Fitting a nanobody to a PET hydrolase-like protein

The chemical problem at this site was that greasy and polar groups lay side by side. Aromatic and aliphatic side chains, mostly in loops, offered surface to bury, but among them sat charged arginines and backbone groups that are costly to cover without a hydrogen-bond partner. The target was a PET hydrolase/cutinase-like domain-containing protein from Micromonosporaceae, possibly just one domain of it, and the binder was a 125-residue nanobody. Every structure and outcome described here came from a model's prediction, and none from an experiment.

Target sequence: MLFSHGLTGSPERYAIALADWAAAGFVVAAPRYPYTNRYARPFRRADIVNQPADARYVIERVRRLDITRGDPLRARIDRDRVAAVGHSAGGYTTTGLFTAGHDPRLRSAVIMAGWQAPGAFAGPPAEMLFLQGTADPIVPVSMSRAVYARVPWTKAYILLKRESHGTYLRPGSPGYRKMRGAVVNFLRRTLHR

Starting nanobody: QVQLVESGGGSVQAGGSLRLSCAASGQPDGLDNMGWFRQAPGKEREGVAALNLVPGYPYYADSVKGRFTVSLDNAKNTVYLQMNSLKPEDTALYYCAAILLSRGRGGINAPRDYWGQGTQVTVSA

A model of the two together, with the target as the first chain:
């Protein structure tokens, strides 16, 4: 799976959730986007429009590790089934992977507090799971509902009561276990079939 | 270390339009929400409009919905308030305010980290 962080985020900010997904049996790649991560110099909010293309590049690079002689990931990556997971601006990035002509190996997406990147959902069928905090003041429920309505494939939508913007990605949050269970079950169903 | 500078205030007759600007400087890179507040003489300061800069989601007070539009120029770190169909009741000192880091804070009523000095808007009958 490819995980995309939010604006001013980094893979380290999600480390426990990423480790739990890895412990559940998924190969996790979590790039640090150069203009929107917490250490970016310069920081460029507008560069999120380029992140779907960057994410496509990272997916291809990780898949090549499966065929690279001497690489420790050789033959451990399922080349036929790839998931994309994103929070906030990473959710936007994730939606941008599923436009016309998208890689048919992209079979599943998890969108957490995201909105839609340019381009309609099109191309090979994929399944999508949406997770949304009911108290999110950054990306409101109405915004994620609008994206969900535009998905033309099998989809699910889960509200996390009283959770805010990505608070359910932290183990101390009341919604963390529900988030983890939903994501793991969805990815097991969509990636291992 | 963020400075907010408002401009574009002035006098206009009822039914007219004005565009306010709020330019952010210093360390604008972490700004997540910028909003407009107003205070009329003898009244409490009230939220008018706000913009979550990413994803670009706008919020409006009920009294201005359909008349006012908030927008962002990312390249200039500047937020605009387009005010159309102005009424005498819109007469106030208008302030720009911002949240440097969202941390789950957003919308029109979120507490602000930084405030501008204000720009006067006067709408005559």
């Amino acid at each position: 799976m490819l995980f995309s962080h939010g604006l001013t985020g980094s893979p380290e900010r999600y480390a426990i959730a990423l480790a739990d997904w890895a412990a559940a049996g998924f190969v996790v790649a979590a790039p640090r986007y150069p203009y929107t991560n917490r250490y970016a110099r310069p920081f460029r909010r507008a560069d999120i429009v380029n992140q779907p293309a960057d994410a496509r590049y990272v997916i291809e690079r990780v898949r090549r590790l499966d065929i690279t002689r001497g690489d420790p990931l050789r033959a451990r990556i399922d080349r036929d089934r790839v998931a994309a997971v994103g929070h906030s601006a990473g959710g936007y990035t994730t939606t941008g992977l599923f436009t016309a002509g998208h890689d048919p190996r992209l079979r599943s997406a998890v969108i957490m507090a995201g909105w839609q990147a340019p381009g309609a959902f099109a191309g090979p069928p994929a399944e999508m799971l949406f997770l949304q905090g009911t108290a999110d003041p950054i990306v409101p429920v109405s915004m994620s509902r609008a994206v969900y309505a535009r998905v033309p494939w099998t989809k699910a939508y889960i509200l996390l009561k009283r959770e805010s913007h990505g608070t359910y990605l932290r183990p101390g949050s009341p919604g963390y276990r529900k988030m983890r269970g939903a994501v793991v079950n969805f990815l097991r169903r969509t990636l291992h079939r | 270390q963020v400075q907010l500078v408002e401009s574009g205030g002035g006098s206009v007759q009822a039914g007219g339009s004005l565009r306010l600007s709020c330019a952010a400087s210093g360390q604008p890179d972490g700004l997540d929400n910028m909003g407009w507040f107003r205070q009329a003489p003898g009244k409490e300061r009230e939220g008018v409009a706000a913009l979550n800069l990413v994803p670009g989601y706008p919020y409006y007070a009920d009294s201005v919905k359909g008349r006012f539009t908030v927008s962002l120029d990312n390249a200039k770190n500047t937020v605009y308030l387009q005010m159309n169909s102005l009424k005498p009741e819109d007469t106030a000192l208008y302030y720009c305010a911002a949240i440097l880091l969202s941390r789950g804070r957003g919308g029109i009523n979120a507490p602000r980290d930084y405030w501008g000095q204000g720009t006067q808007v006067t709408v005559s009958a």

Numbering runs sequentially along each chain and follows no antibody scheme. At the start, the nanobody's CDR1 held the target's Arg45 through the backbones of Pro28 and Asp29, helped by framework Asn74. In CDR2, Val54 and Pro55 lay against the target's Trp115, while Asn52, Tyr57 and Tyr59 engaged the target's stretch from Pro137 to Met143. A script chose the substitutions, and each trial was built on and compared with the best design so far.

The first trial put valine in place of Asp29 in CDR1, and the result was expected to be a weaker binder. Valine still rested against the target's Phe43, but the backbone hydrogen bonds from positions 28 and 29 to the target's Arg45 disappeared. A branched, uncharged side chain may have suited the loop's shape, or the nearby positive charge, less well than aspartate.

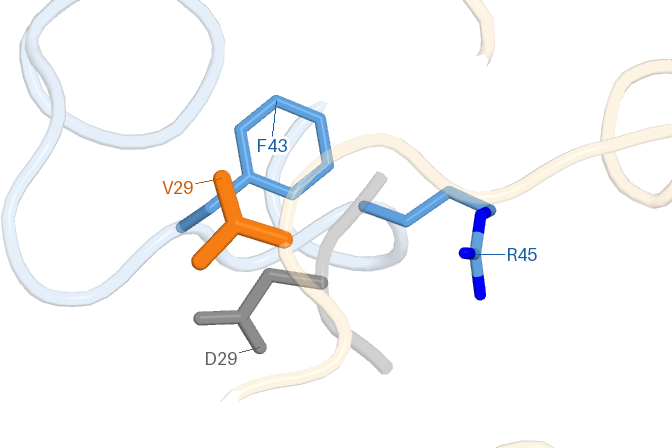
Valine in place of Asp29 beside the target's Phe43 and Arg45, with the old side chain gray, the new one orange and target residues blue. Each close-up shows one of several predicted models, with close polar atoms joined by dashes; some don't hold up in repeat predictions, and the text doesn't count them.

Trial 2 combined leucine in place of Asp29 with tyrosine in place of Gly106 and serine in place of Gly107, both in CDR3. By the model, this variant was far less likely to bind. The glycines had only grazed the target, both at Pro137 and Gly106 also at Ile138. The variant could not be placed reliably, so there were no new contacts to read and no single substitution to blame.

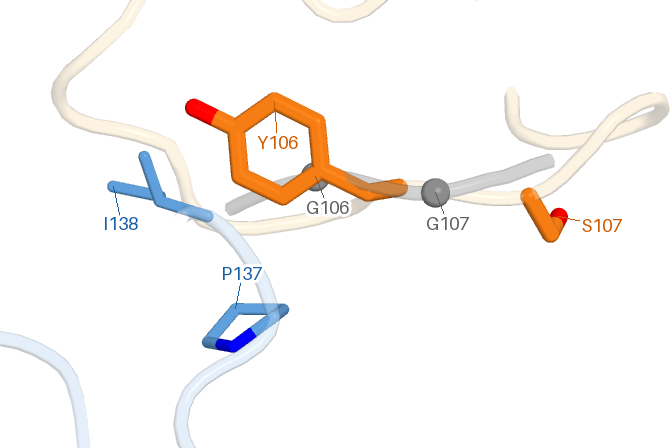
Tyrosine in place of Gly106 and serine in place of Gly107, with the target's Pro137 and Ile138.

With phenylalanine in place of Val54 in CDR2, trial 3 was expected to give a weaker binder. Valine had fitted among the target's Leu7, Arg45 and Trp115. The ring kept Arg45 and Trp115 and reached Ile48 but left Leu7, while the binder's Asp29 picked up the target's Arg44. This hydrophobic spot apparently suited a compact side chain better.

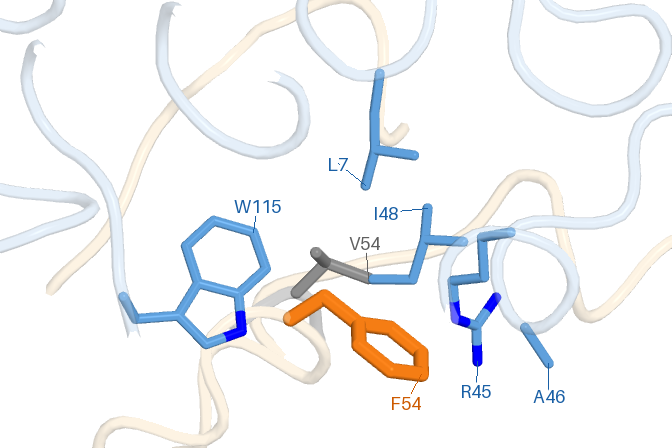
Phenylalanine in place of Val54 among the target's Leu7, Arg45, Ala46, Ile48 and Trp115.

Glutamate in place of Pro28, in trial 4, left the design about as likely to bind, by the model. The hydrogen bond to the target's Arg45 persisted, as one made by the backbone can, and the new carboxylate found no partner. Proline was kept.

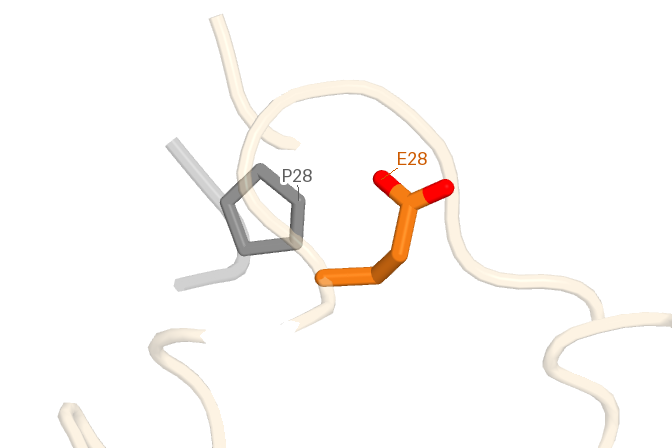
Glutamate in place of Pro28, with no target residue close enough to be drawn.

Trial 5 tried isoleucine in place of Asp29, and the model rated it less likely to bind. Aspartate had touched the target's Phe43 and bonded through its backbone to Arg45, whereas the variant had no dependable placement. Together with the valine result, this suggested that a branched hydrophobic residue was a poor exchange here, even beside an aromatic ring.

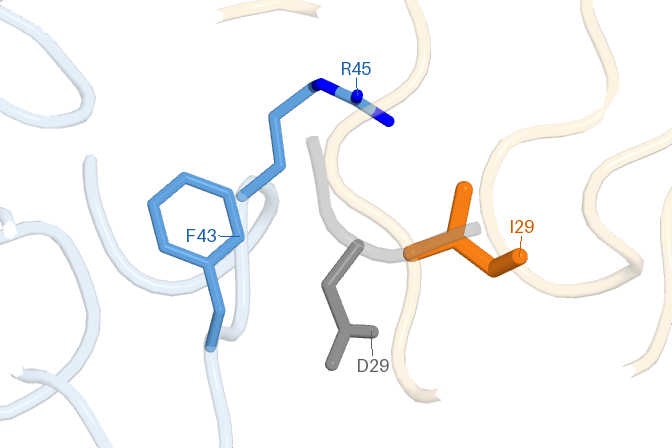
Isoleucine in place of Asp29, with the target's Phe43 and Arg45.

Trial 6 paired isoleucine in place of Leu31 in CDR1 with histidine in place of Ser102 in CDR3, and the design was expected to be a stronger binder. Leu31 had only brushed the target's Arg45, but Ile31 made a backbone hydrogen bond to it, perhaps because the loop settled differently. His102 hydrogen-bonded to the target's Thr8, where the shorter serine had made no lasting contact. Either could have helped, and both were carried forward.

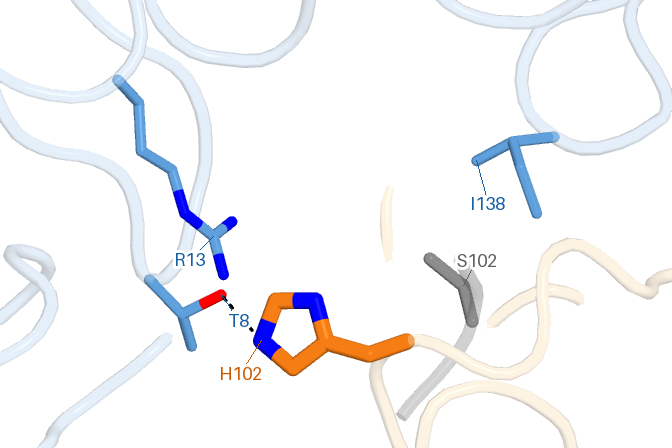
Histidine in place of Ser102, with the target's Thr8, Arg13 and Ile138.

The model judged trial 7, with histidine in place of Gly107, less likely to bind. Glycine's faint contact with the target's Pro137 went, and histidine made no consistent contact of its own. Glycine allows backbone angles that other residues resist, so the cost may have lain in the shape of CDR3.

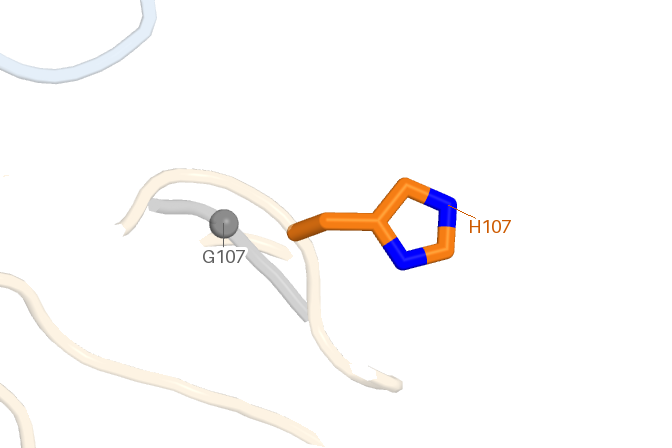
Histidine in place of Gly107, with no target residue near enough to be shown.

Asparagine in place of Pro55 in CDR2 made trial 8 more likely to bind, by the model. Proline had lain against the target's Trp115, Ile138, Val139 and Met143. Asparagine kept Trp115 and Met143 and hydrogen-bonded to the backbone of Ile138, something proline has no donor for. The binder's Asp29 also settled against the target's Arg45, and its Leu101 against Leu7.

In exchange, the binder's Asn52 lost its bonds to the backbone of Pro137 and Ile138, and Tyr57 lost its bond to the target's Ser142. A polar link within the hydrophobic patch, with the accompanying shift in packing, seemed to be worth more. Asn55 joined the best design so far.

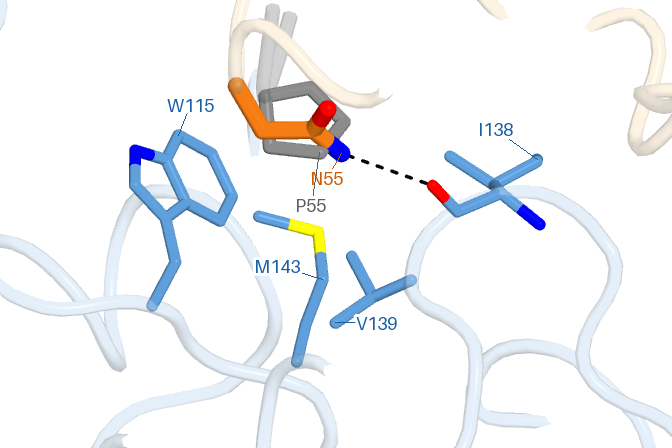
Asparagine in place of Pro55, with the target's Trp115, Ile138, Val139 and Met143.

In trial 9, phenylalanine in place of Pro28 was expected to yield a weaker binder. The backbone bond to the target's Arg45 survived, but the binder's Asp29 and Leu53 came away from that arginine, and Leu101 from the target's Leu7. The ring seemed to unsettle packing elsewhere while adding none.

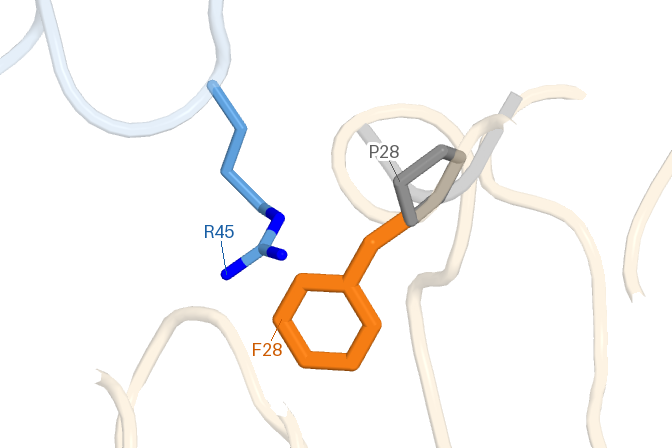
Phenylalanine in place of Pro28, with the target's Arg45.

Trial 10 placed threonine in place of Gly107 and was far less likely to bind, by the model. No trustworthy complex emerged, and glycine's slight touch on the target's Pro137 could hardly explain so large a drop. As with histidine, the loop may have needed glycine's flexibility, which a beta-branched residue particularly restricts.

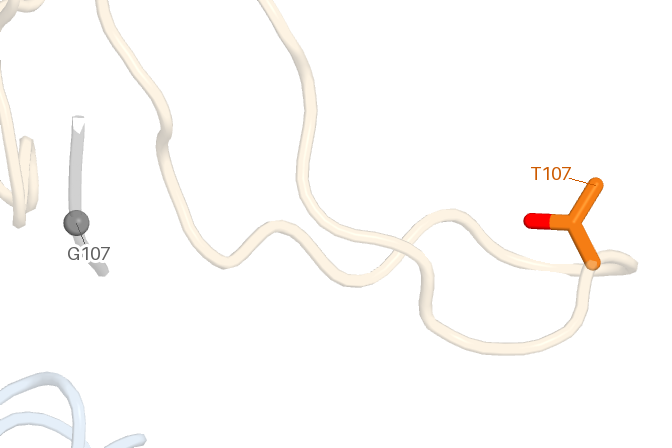
Threonine in place of Gly107, overlaid on the earlier design's pose, with no target residue close enough to be drawn.

A much weaker binder was expected from trial 11, which had tyrosine in place of Pro28. The backbone bond to the target's Arg45 again held, but the binder's Asp29 shifted its packing from Arg45 to Arg44, and Leu101 left the target's Leu7. Since glutamate had been tolerated, aromatic bulk was the likelier problem than the loss of proline. The contacts did not explain why tyrosine fared worse than phenylalanine.

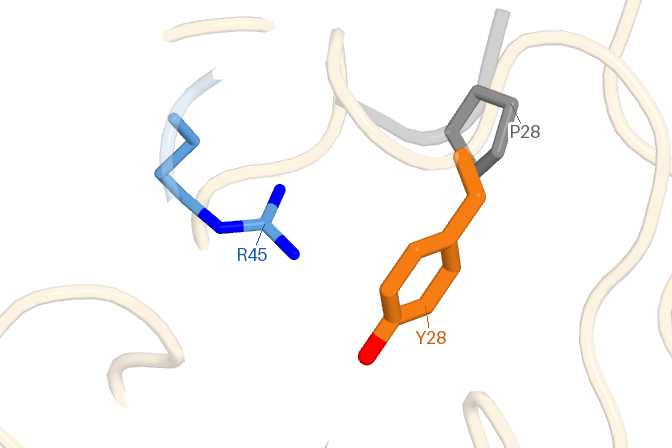
Tyrosine in place of Pro28, with the target's Arg45.

Trial 12 brought isoleucine in place of Val54 and proline in place of Asn55, a pair expected to make a weaker binder. Isoleucine kept valine's contacts and added the target's Ile48. Proline restored its earlier packing, along with the bonds from the binder's Asn52 and Tyr57, but gave up asparagine's bond to the Ile138 backbone. The binder's Asp29 and Leu53 lost their packing on the target's Arg45, and Ile31 its bond to it. Undoing trial 8 could account for the decline, so isoleucine's own effect stayed unknown.

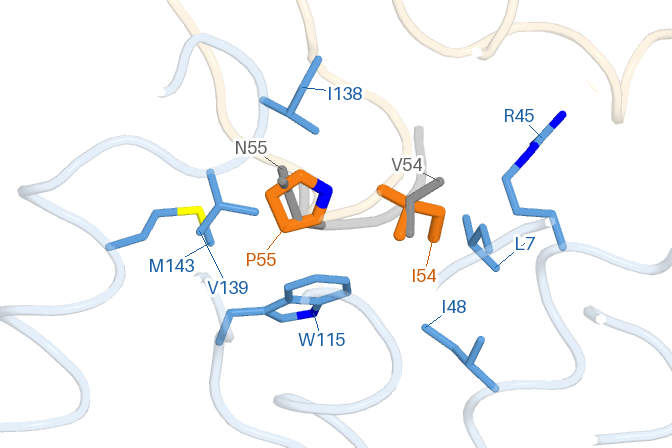
Isoleucine in place of Val54 and proline in place of Asn55, with the target's Leu7, Arg45, Ile48, Trp115, Ile138, Val139 and Met143.

Trial 13 combined leucine in place of Gly30, valine in place of Leu53 and serine in place of His102, and the model found it more likely to bind. Gly30 had merely skimmed the target's Arg45, whereas leucine laid a hydrophobic side chain against Phe43. The shorter Val53 largely withdrew from Arg45, and Asp29 lost its backbone bond to it. His102 by then only grazed the target's Thr8, as did serine. Covering Phe43 was a plausible source of the gain, though it was never tested alone. All three substitutions were carried forward.

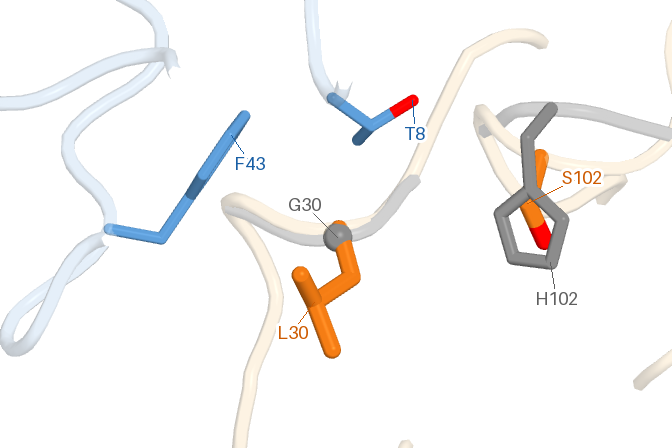
Serine in place of His102 and leucine in place of Gly30, with the target's Thr8 and Phe43.

With isoleucine in place of Asn55, trial 14 was expected to be a weaker binder. Isoleucine packed against the target's Trp115, Val139 and Met143, but its side chain could not bond to the Ile138 backbone. Hydrogen bonds returned from the binder's Asp29 to Arg45, Asn52 to Ile138 and Tyr57 to Ser142, yet did not compensate. As with proline, a purely hydrophobic residue seemed to serve less well than an amide here.

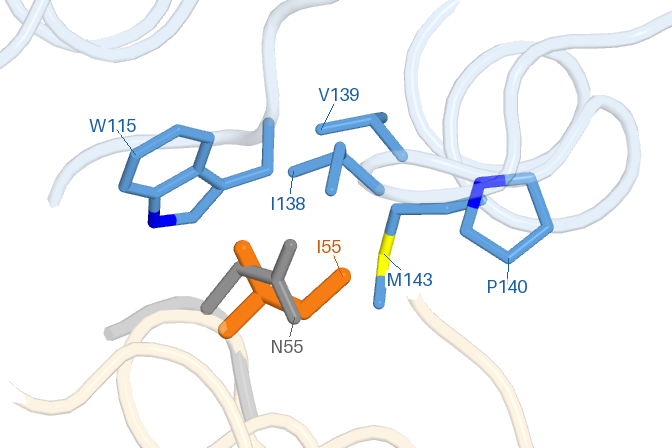
Isoleucine in place of Asn55, with the target's Trp115, Ile138, Val139, Pro140 and Met143.

Aspartate in place of Asn52 in CDR2 left trial 15 far less likely to bind, by the model. Asparagine had been only lightly touching the target's Ile138, and the variant had no credible placement. The swap preserved size but replaced a hydrogen-bond donor with a negative charge, which may have clashed with the target's backbone carbonyls or disturbed CDR2 itself.

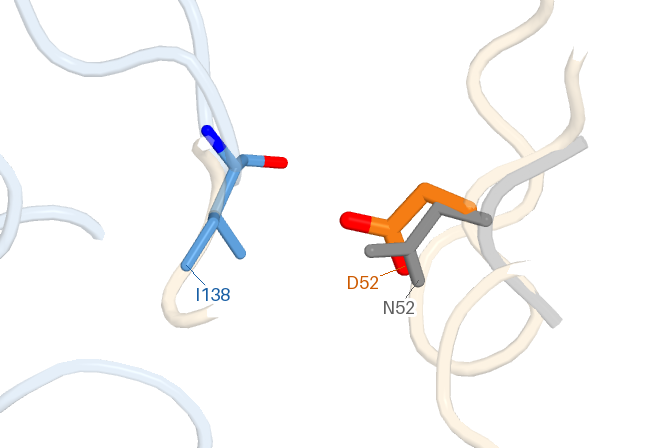
Aspartate in place of Asn52, overlaid on the earlier design's pose, with the target's Ile138.

Trial 16 introduced histidine in place of Tyr57, tryptophan in place of Tyr59 and tyrosine in place of Gly106, and the outcome was expected to be a much weaker binder. Tyr57 had covered the target's Pro140 and Met143, Tyr59 had bonded to the backbone of Pro137, and Gly106 had lain lightly by Pro137 and Ile138. The model could not position the variant with confidence. A smaller ring, a lost hydroxyl or a crowded CDR3 could each have been responsible.

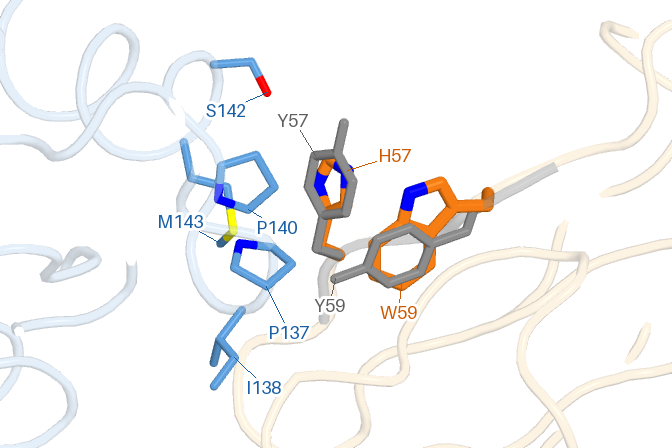
Histidine in place of Tyr57 and tryptophan in place of Tyr59, with the target's Pro137, Ile138, Pro140, Ser142 and Met143.

The best design overall came from trial 13. It differed from the start by Leu30, Ile31, Val53 and Asn55, had a confidently modelled interface, and was expected to be a much stronger binder than the starting nanobody.

Final nanobody: QVQLVESGGGSVQAGGSLRLSCAASGQPDLIDNMGWFRQAPGKEREGVAALNVVNGYPYYADSVKGRFTVSLDNAKNTVYLQMNSLKPEDTALYYCAAILLSRGRGGINAPRDYWGQGTQVTVSA

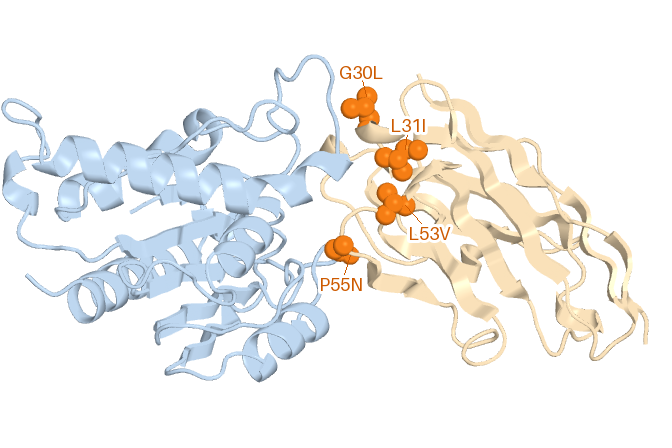
The whole final complex, with the target pale blue, the binder pale orange and side chains that differ from the start as orange spheres.

For this target, the predictions favored a CDR1 that held Arg45 through the backbone at binder positions 28 and 31, with aspartate at 29 packed against it and leucine at 30 on the target's Phe43. In CDR2 they favored a compact hydrophobic residue at 54 among the target's Leu7, Arg45 and Trp115, and asparagine at 55 to combine packing with a bond to the Ile138 backbone. Tyr57 on the target's Pro140 and Met143, Tyr59 bonded to the Pro137 backbone, and Leu101 on Leu7, Thr8 and Phe43 completed the interface, though none was varied alone.

The predictions argued against aromatic rings at binder positions 28 and 54, branched hydrophobic residues at 29, a negative charge at 52, proline or isoleucine at 55, and replacing Gly107. Asn52 and Gly107 hardly touched the target yet were costly to change in the model, so sparse contact was no sign that a position was free to vary.